Interviewer: How does a small helical protein grip a surface made mostly of strands, where greasy side chains lie among charged ones? That is the problem posed by this site on Peptidase E from Bacteroidota.

The target sequence: MIKALFFSLWFIFHPVHVTLTSIDYIADSNSLNVFVKMYFDDFLLDMNMLMNDTSGKDISTEDQKSRDIIENYLNSKLLLRVNKKLITGKLNDFVIVDNEVKLNFGYSEVRKPEIISVKNLIMTELYPDQSNLIIIKINEFEEGIKLTSDNTEQILKIK

The starting 64-residue minibinder: MSEKRRETLADLLEESAESVRSSGDPDEYELLARAEEAFERGDEETTRAFIRRIFDAMREQFRQ

Predicted complex (target, then binder):
């Protein structure tokens, strides 16, 4: 009886397959500021799949190795093209609280965005029902985007 | 069209609400309430603005 109750609680906590991403263009500094929130256990599964690595690597908040892993993961999974040029980001900060990862990712030397392609592959190989929700603001352009495992990319013309 | 944008905005709001409940931050609850009010009156621009402010508040929490 007690073991059955614990198993039932375990199934109740099954995570929803979603991420949140906020993309903001800062014209004064020619940069994109990106915030991502995702579940930590899903991140570990997707990261291990990408790296094809079963060594059981640890992820810690202040470890440079962990920062490099997260940075490479984001650059592999969140593909941003500005004016048809793929841009590469750098991890600014991240925190893990309970089962949540929150991170700040930055792109420098981004000038005059006129067309932006957002491709989001985070967890799309893990979960057929993955939803990658994005809110984007570039000057006066503001939009909400839902990308899925069946529709991973949207191209936006900035007015 | 605008219906698709409203549905996406509803999903953003729902997941923002879940993140706010997880953090328990009173300032984020206030922003969420304003976003929900704007959404119910059909003000998509204001809804997005408050959702972005929720994200900004989350960003600020792990600065030194």
């Amino acid at each position: 009886m007690i073991k059955a109750l614990f198993f039932s609680l375990w199934f109740i906590f099954h995570p929803v397959h979603v991420t949140l991403t906020s993309i903001d263009y800062i014209a004064d500094s020619n940069s994109l500021n990106v915030f991502v929130k995702m579940y930590f256990d899903d991140f570990l599964l997707d990261m291990n799949m990408l790296m094809n690595d079963t060594s059981g690597k640890d992820i810690s908040t202040e470890d440079q190795k962990s920062r490099d892993i997260i940075e490479n993961y984001l650059n592999s999974k969140l593909l941003l093209r500005v004016n048809k040029k793929l841009i590469t980001g750098k991890l600014n900060d991240f925190v893990i609280v309970d089962n949540e990862v929150k991170l700040n990712f930055g792109y420098s030397e981004v000038r005059k965005p006129e067309i932006i392609s957002v491709k989001n592959l985070i967890m799309t190989e893990l979960y057929p029902d993955q939803s990658n929700l994005i809110i984007i603001k570039i000057n006066e352009f503001e939009e909400g985007i839902k990308l899925t495992s069946d529709n991973t990319e949207q191209i936006l013309k900035i007015k | 069209m605008s219906e698709k944008r409203r549905e996406t905005l509803a999903d953003l709001l729902e997941e923002s609400a879940e993140s706010v409940r997880s953090s328990g931050d009173p300032d984020e609850y206030e922003l969420l309430a304003r976003a929900e009010e704007a959404f119910e009156r059909g003000d998509e621009e204001t809804t997005r603005a408050f959702i972005r402010r929720i994200f900004d508040a989350m960003r600020e929490q792990f600065r030194q």

Designer: Its first and third helices lie against those strands. Every structure and binding effect here is a computational judgment, not a measurement. Each candidate is compared with the parent, the best design up to that point.

Interviewer: The binder's Arg48, in the third helix, rests against target Ile135, Glu142 and Glu143. After Arg48Glu, is predicted binding up, down or flat?

Designer: Down. Glu48 keeps those contacts and adds a hydrogen bond to the target's Gly144 backbone, but placing an acid beside glutamates probably costs more.

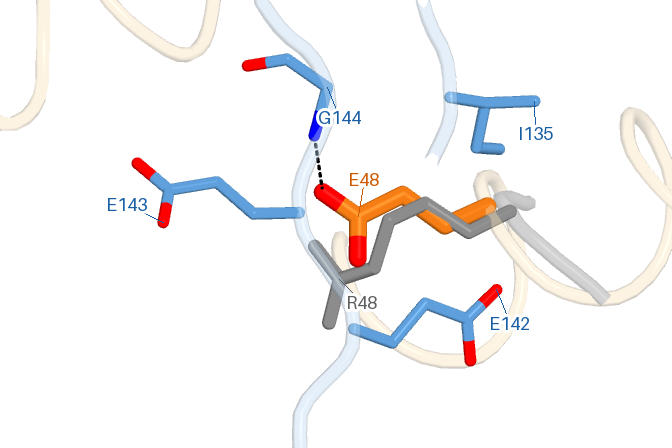
Arg48Glu by target Ile135, Glu142, Glu143 and Gly144, with the old side chain gray, the new orange and the target blue. These views use one predicted model apiece and draw its polar contacts as dashes; the description keeps to bonds found in a majority of the models.

Interviewer: Next come Glu45Phe and Phe55His. Glu45 grazes target Glu142, while Phe55 lies on target Leu20, Ser22 and Ile135. Gain, loss or wash?

Designer: A predicted wash, so the parent stays. Phe45 leans on Glu142, and His55 trades target Ile135 for Phe35. Another flat ring may serve at 55, though the mutations could offset each other.

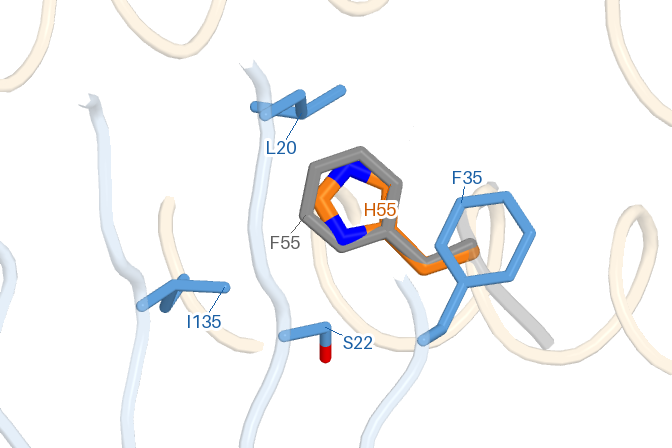
Phe55His with target Leu20, Ser22, Phe35 and Ile135.

Interviewer: Consider Leu12Gly, Glu45Lys, Arg52Met and Phe62Leu. Leu12 touches target Leu133, Glu45 skims Glu142, Arg52 pairs with that glutamate, and Phe62 covers the target's Phe35, Asp93, Val95 and Lys102 region. Does the hold weaken?

Designer: Yes, the predicted hold is much weaker. Gly12 scarcely reaches Leu133, Lys45 has no lasting contact, Met52 loses the salt bridge, and Leu62 leaves Asp93. Glycine can also destabilize a helix, but no single mutation can be blamed.

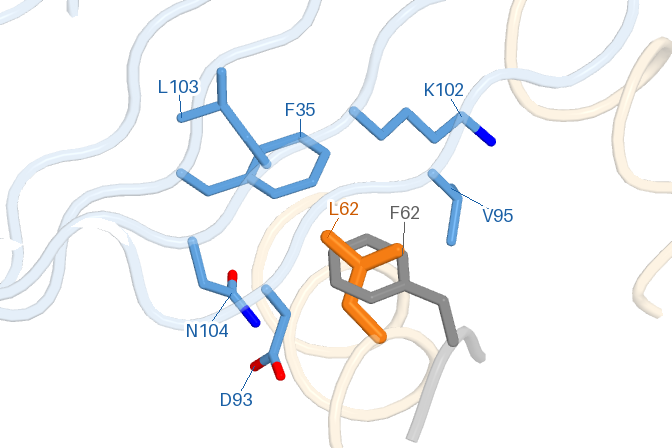
Phe62Leu with target Phe35, Asp93, Val95 and Lys102.

Interviewer: In the first helix, Leu12 sits on target Leu133 and binder Ser22 hydrogen-bonds to target Glu100. Are Leu12Val and Ser22Arg a gain or a loss?

Designer: A predicted gain, and both enter the parent. Val12 touches target Leu20, Leu133 and Ile135, while Arg22 forms salt bridges with target Asp98 and Glu100. Either might help, and the pair doesn't separate them.

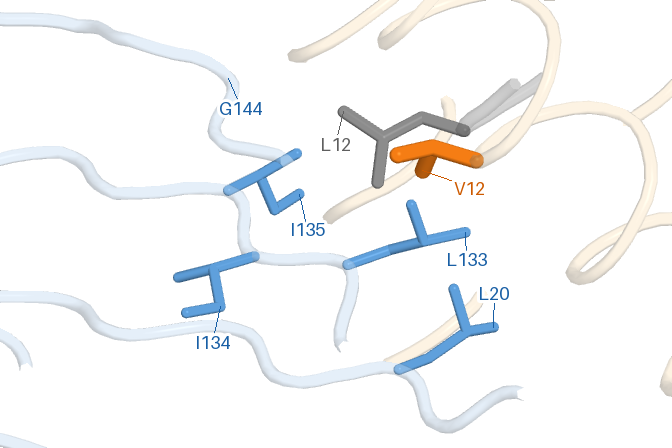
Leu12Val with target Leu20, Leu133 and Ile135.

Interviewer: Now Glu15Val, Arg48Lys, Ile51Val and Phe62Gly. On the target, Glu15 hydrogen-bonds to Tyr39, Arg48 pairs with Glu142, Ile51 meets Ile135, and Phe62 covers the Val95 patch. How does this fare against the parent?

Designer: Worse, by prediction. Val15 cannot bond to Tyr39, Lys48 loses the salt bridge, Val51 falls short of Ile135, and Gly62 has only a backbone hydrogen bond to target Phe94. The combined losses plausibly explain it.

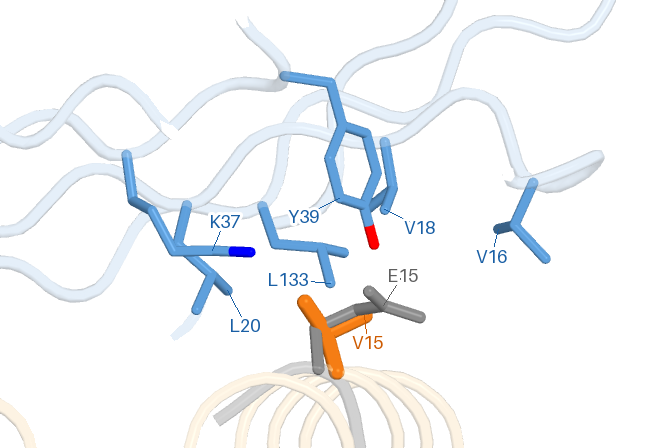
Glu15Val with target Val18, Leu20, Tyr39 and Leu133.

Interviewer: Take Phe62Val alone, replacing the ring that spans target Phe35, Asp93, Val95 and Lys102 through Asn104. Up, down or flat?

Designer: Up in the prediction, and Val62 is carried forward. It gives up target Phe35 and Leu103 but gains Phe94, while the binder's Arg59 recovers hydrogen bonds to the backbone of target Ser22 and Asn33. A compact side chain may let the helix settle better.

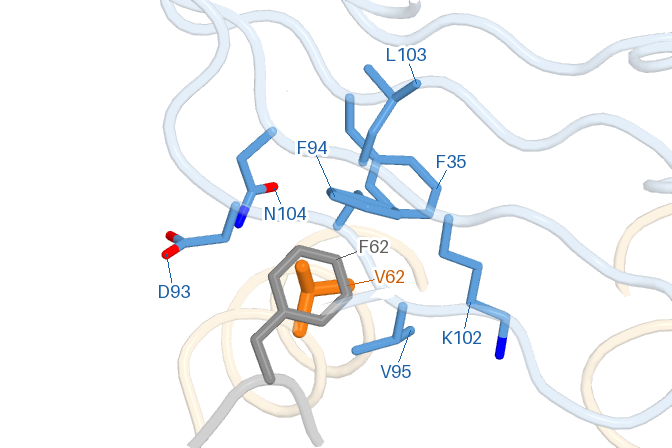
Phe62Val with target Phe35, Phe94, Val95 and Asn104.

Interviewer: What about Arg5His, Arg22Asn, Ile51Trp and Phe55Ile? On the target, Arg5 brushes Glu143, Arg22 meets Asp98 and Glu100, Ile51 touches Ile135, and Phe55 spans Leu20, Ser22, Phe35 and Ile135. Gain, loss or wash?

Designer: A large predicted loss. His5 stays marginal, Asn22 bonds to Glu100, Trp51 extends to Leu20, and Ile55 retains only Phe35. I suspect disrupted central packing, though nothing isolates it.

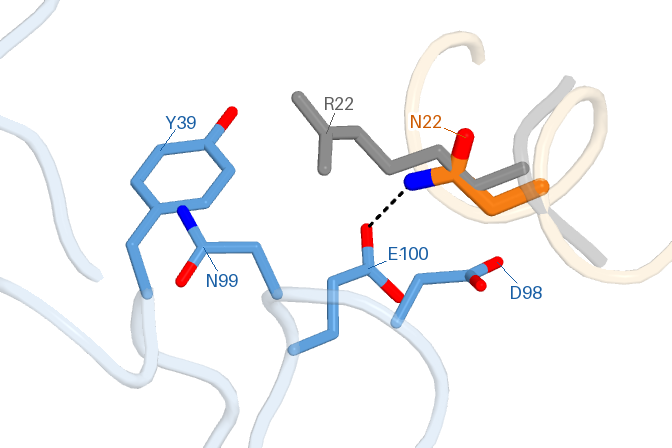
Arg22Asn with target Asp98 and Glu100.

Interviewer: The binder's Glu18 only just reaches target Tyr39. Does Glu18Arg loosen the hold?

Designer: No, the predicted hold is about the same, and the parent stands. Arg18 lies against target Val16, an edge contact that apparently adds little.

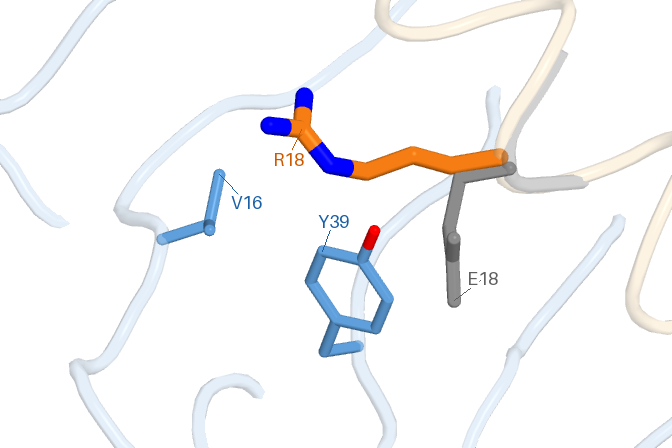
Glu18Arg with target Val16 and Tyr39.

Interviewer: Val12 contacts target Leu133 and Ile135. Glu15 lies along target Val18 and Leu20, bonding to Lys37 and Tyr39. Are Val12Thr and Glu15Asp a gain or a loss?

Designer: A loss, as modelled. Thr12 hardly engages its greasy neighbors, and Asp15 keeps only the Lys37 salt bridge. Added polarity at 12 and shorter reach at 15 could each contribute.

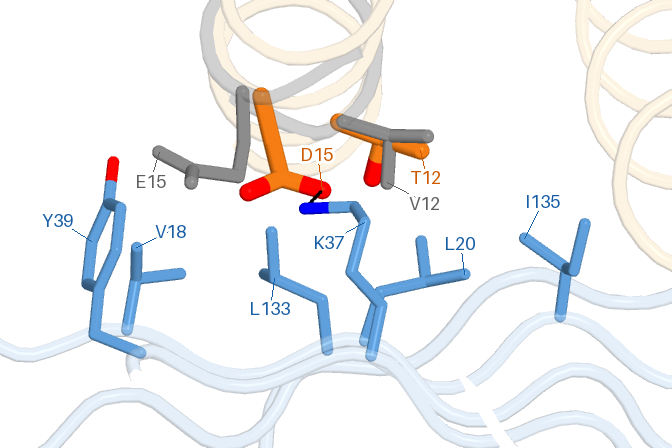
Glu15Asp and Val12Thr with target Leu20, Lys37, Tyr39, Leu133 and Ile135.

Interviewer: Then Val12Thr, Glu14Leu, Ser19Arg and Arg48Lys. Val12 sits on target Leu133 and Ile135, Glu14 has no stable partner, Ser19 bonds to target Glu100, and Arg48 pairs with target Glu142. How does that compare?

Designer: It is predicted to fare far worse. Leu14 finds target Trp10 and Lys48 pairs with target Glu143, but Thr12 again makes scant contact. Arg19 loses the Glu100 bond and approaches target Lys102, so repulsion may contribute.

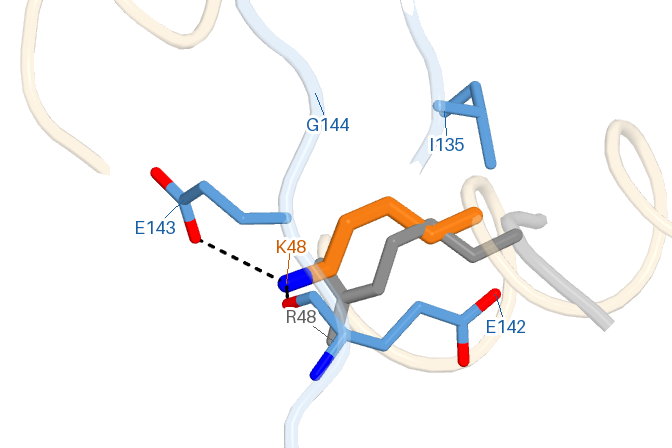
Arg48Lys with target Glu142 and Glu143.

Interviewer: Val62 nestles among target Asp93, Phe94, Val95, Lys102 and Asn104. Where does Val62Glu send binding?

Designer: Sharply down, in the prediction. Glu62 hydrogen-bonds to Asn104 but leaves Asp93 and Phe94, and the binder's Arg59 loses its backbone bonds to target Ser22 and Asn33. A charge probably suits this partly greasy patch poorly, especially an acid near Asp93.

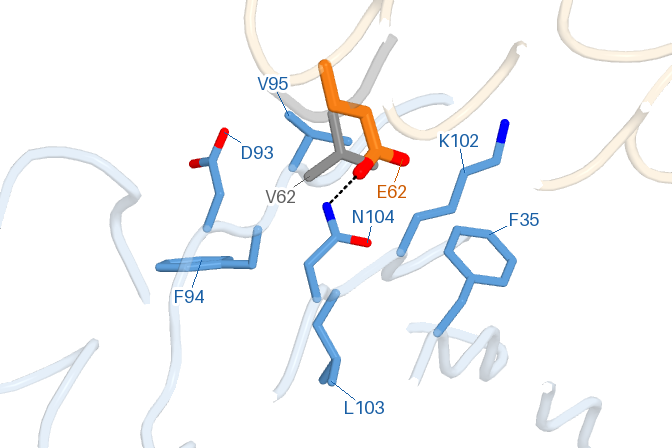
Val62Glu with target Asp93, Phe94, Val95 and Asn104.

Interviewer: Next are Val12Leu, Glu18Arg, Tyr29Arg and Gln61Asn. Val12 touches target Leu133 and Ile135, Glu18 and Gln61 skim target Tyr39 and Lys102 respectively, and Tyr29, in the second helix, has no steady target contact. Gain, loss or wash?

Designer: A computed gain, and all four join the parent. Leu12 rests on Leu133, Arg18 meets target Val16, and Arg29 and Asn61 make no lasting contact. The binder's Arg52 switches its salt bridge from target Glu142 to Asp24. These contacts don't clearly explain the improvement, and Glu18Arg alone is neutral.

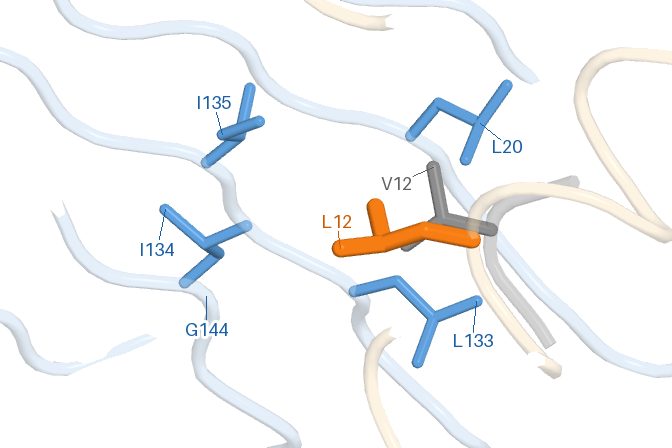
Val12Leu with target Leu133 and Ile135.

Interviewer: Arg22 pairs with target Asp98 and Glu100. Arg59 pairs with target Asp24, bonds to the target's Ser22 and Asn33 backbone, and lies on its Phe35 and Asn104. Do Arg22Glu and Arg59Leu reduce the hold?

Designer: Yes, the modelled hold is reduced. Glu22 puts like charge beside Asp98, while Leu59 keeps the packing but loses the polar network. Either could be responsible.

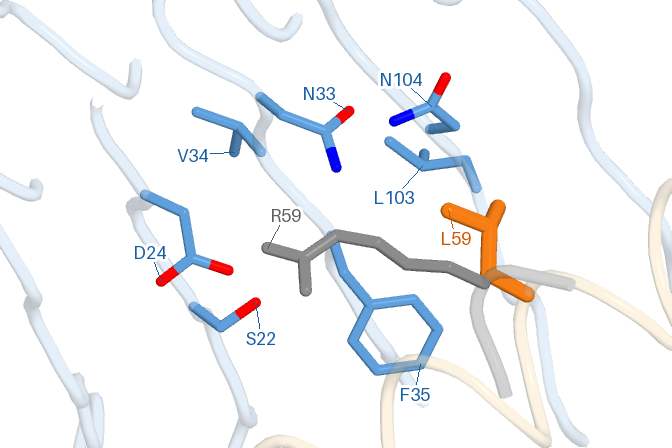
Arg59Leu with target Ser22, Asp24, Asn33, Phe35 and Asn104.

Interviewer: Arg52 bridges to target Asp24 and leans on target Ile135 and Lys137. Is Arg52Gln a gain or a loss?

Designer: Neither, by prediction, so Arg52 stays. Gln52 retains only Ile135, which suggests that this salt bridge is dispensable.

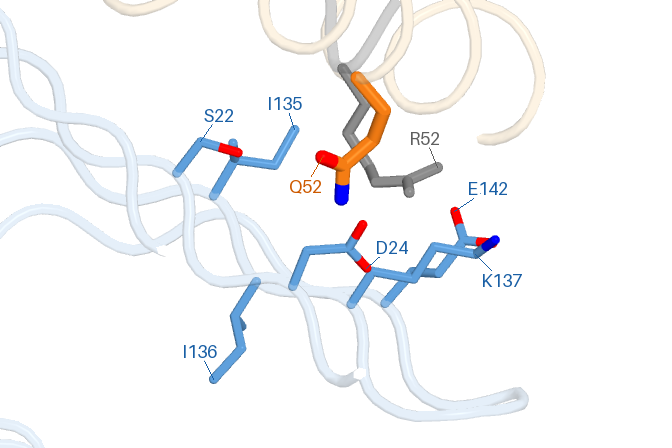
Arg52Gln with target Asp24, Ile135 and Lys137.

Interviewer: Arg22 has salt bridges to target Asp98 and Glu100, plus a bond to the Asp98 backbone. How does Arg22Gln fare?

Designer: About equally in the model, leaving the parent unchanged. Gln22 keeps the backbone bond and touches both acids, so positive charge seems unnecessary here.

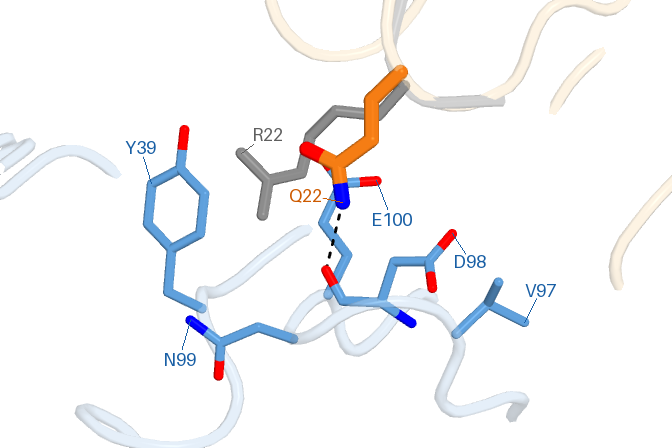
Arg22Gln with target Asp98 and Glu100.

Interviewer: Phe55 covers target Leu20, Ser22, Phe35 and Ile135, and Arg59 ties together target Ser22, Asp24 and Asn33. With Phe55Gln and Arg59Lys, up, down or flat?

Designer: Predicted binding goes down. Gln55 makes only glancing contact. Lys59 keeps the Asp24 salt bridge but drops the Ser22 and Asn33 bonds, perhaps because it lacks arginine's broad hydrogen-bonding group. Their separate costs are unknown.

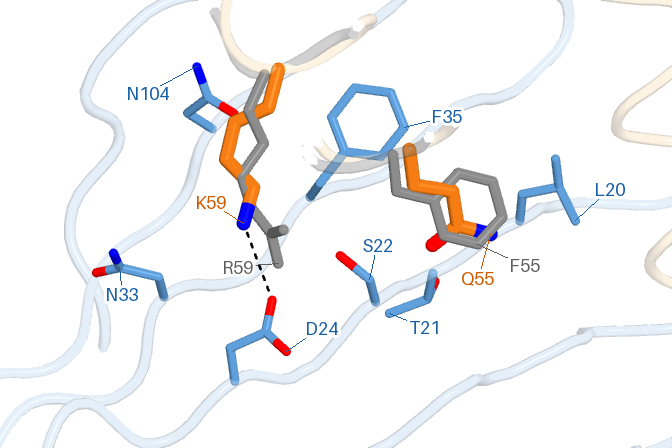
Arg59Lys and Phe55Gln with target Leu20, Ser22, Asp24, Asn33 and Phe35.

Interviewer: Arg22Ala trims away the side chain that engages target Asp98 and Glu100. Gain, loss or wash?

Designer: A computed wash, and the parent keeps Arg22. Ala22 merely brushes Glu100. Salt bridges at this loop apparently add little, perhaps because water competes for them, so the earlier gain can't simply be credited to them.

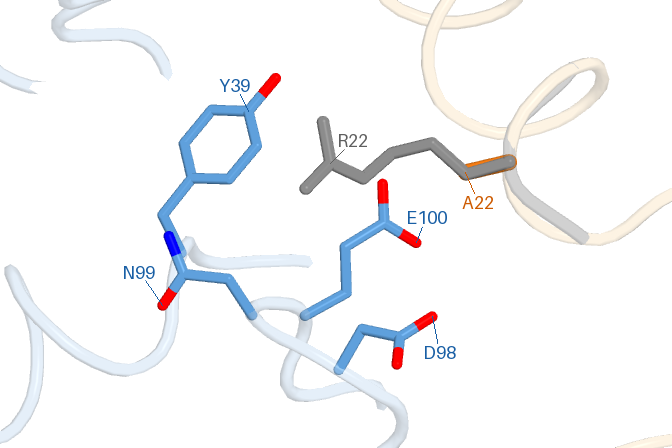
Arg22Ala with target Asp98 and Glu100.

Interviewer: Which design comes out best overall?

Designer: The one carrying Glu18Arg, Ser22Arg, Tyr29Arg, Gln61Asn and Phe62Val, with Leu12 restored. It is predicted to bind far better than the start, with a confidently modelled interface.

Its sequence: MSEKRRETLADLLEESARSVRRSGDPDERELLARAEEAFERGDEETTRAFIRRIFDAMRENVRQ

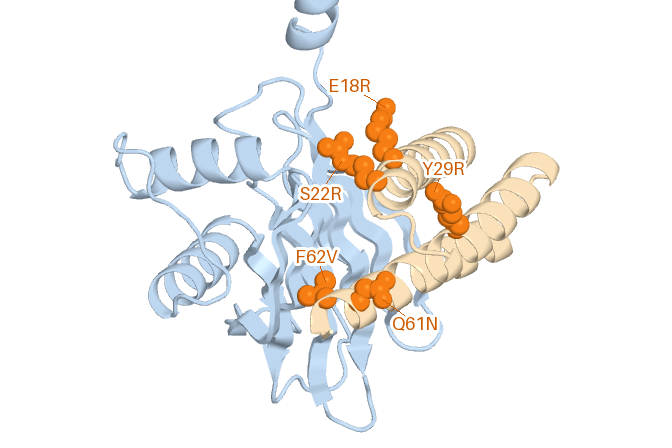
The final complex, with the target pale blue, the binder pale orange and side chains that differ from the start as orange spheres.

Interviewer: What does this target want from a binder?

Designer: The clearest evidence comes from single mutations. The predictions favor compact, nonpolar valine at binder position 62, over phenylalanine and especially glutamate, and arginine over glutamate at 48, beside the target's acids.

Less certainly, since the evidence comes from combined mutations, they favor leucine or valine at 12, isoleucine at 51 and a flat ring at 55, covering the target's Leu20, Phe35, Leu133 and Ile135. They also favor Glu15 reaching target Lys37 and Tyr39, and Arg59 bonding to target Asp24 and the nearby backbone. Binder positions 18, 22 and 52 look tolerant. The things to avoid are shortening or adding polarity to the central greasy contacts, and placing like charges together, such as an acid at 48 or possibly arginine at 19.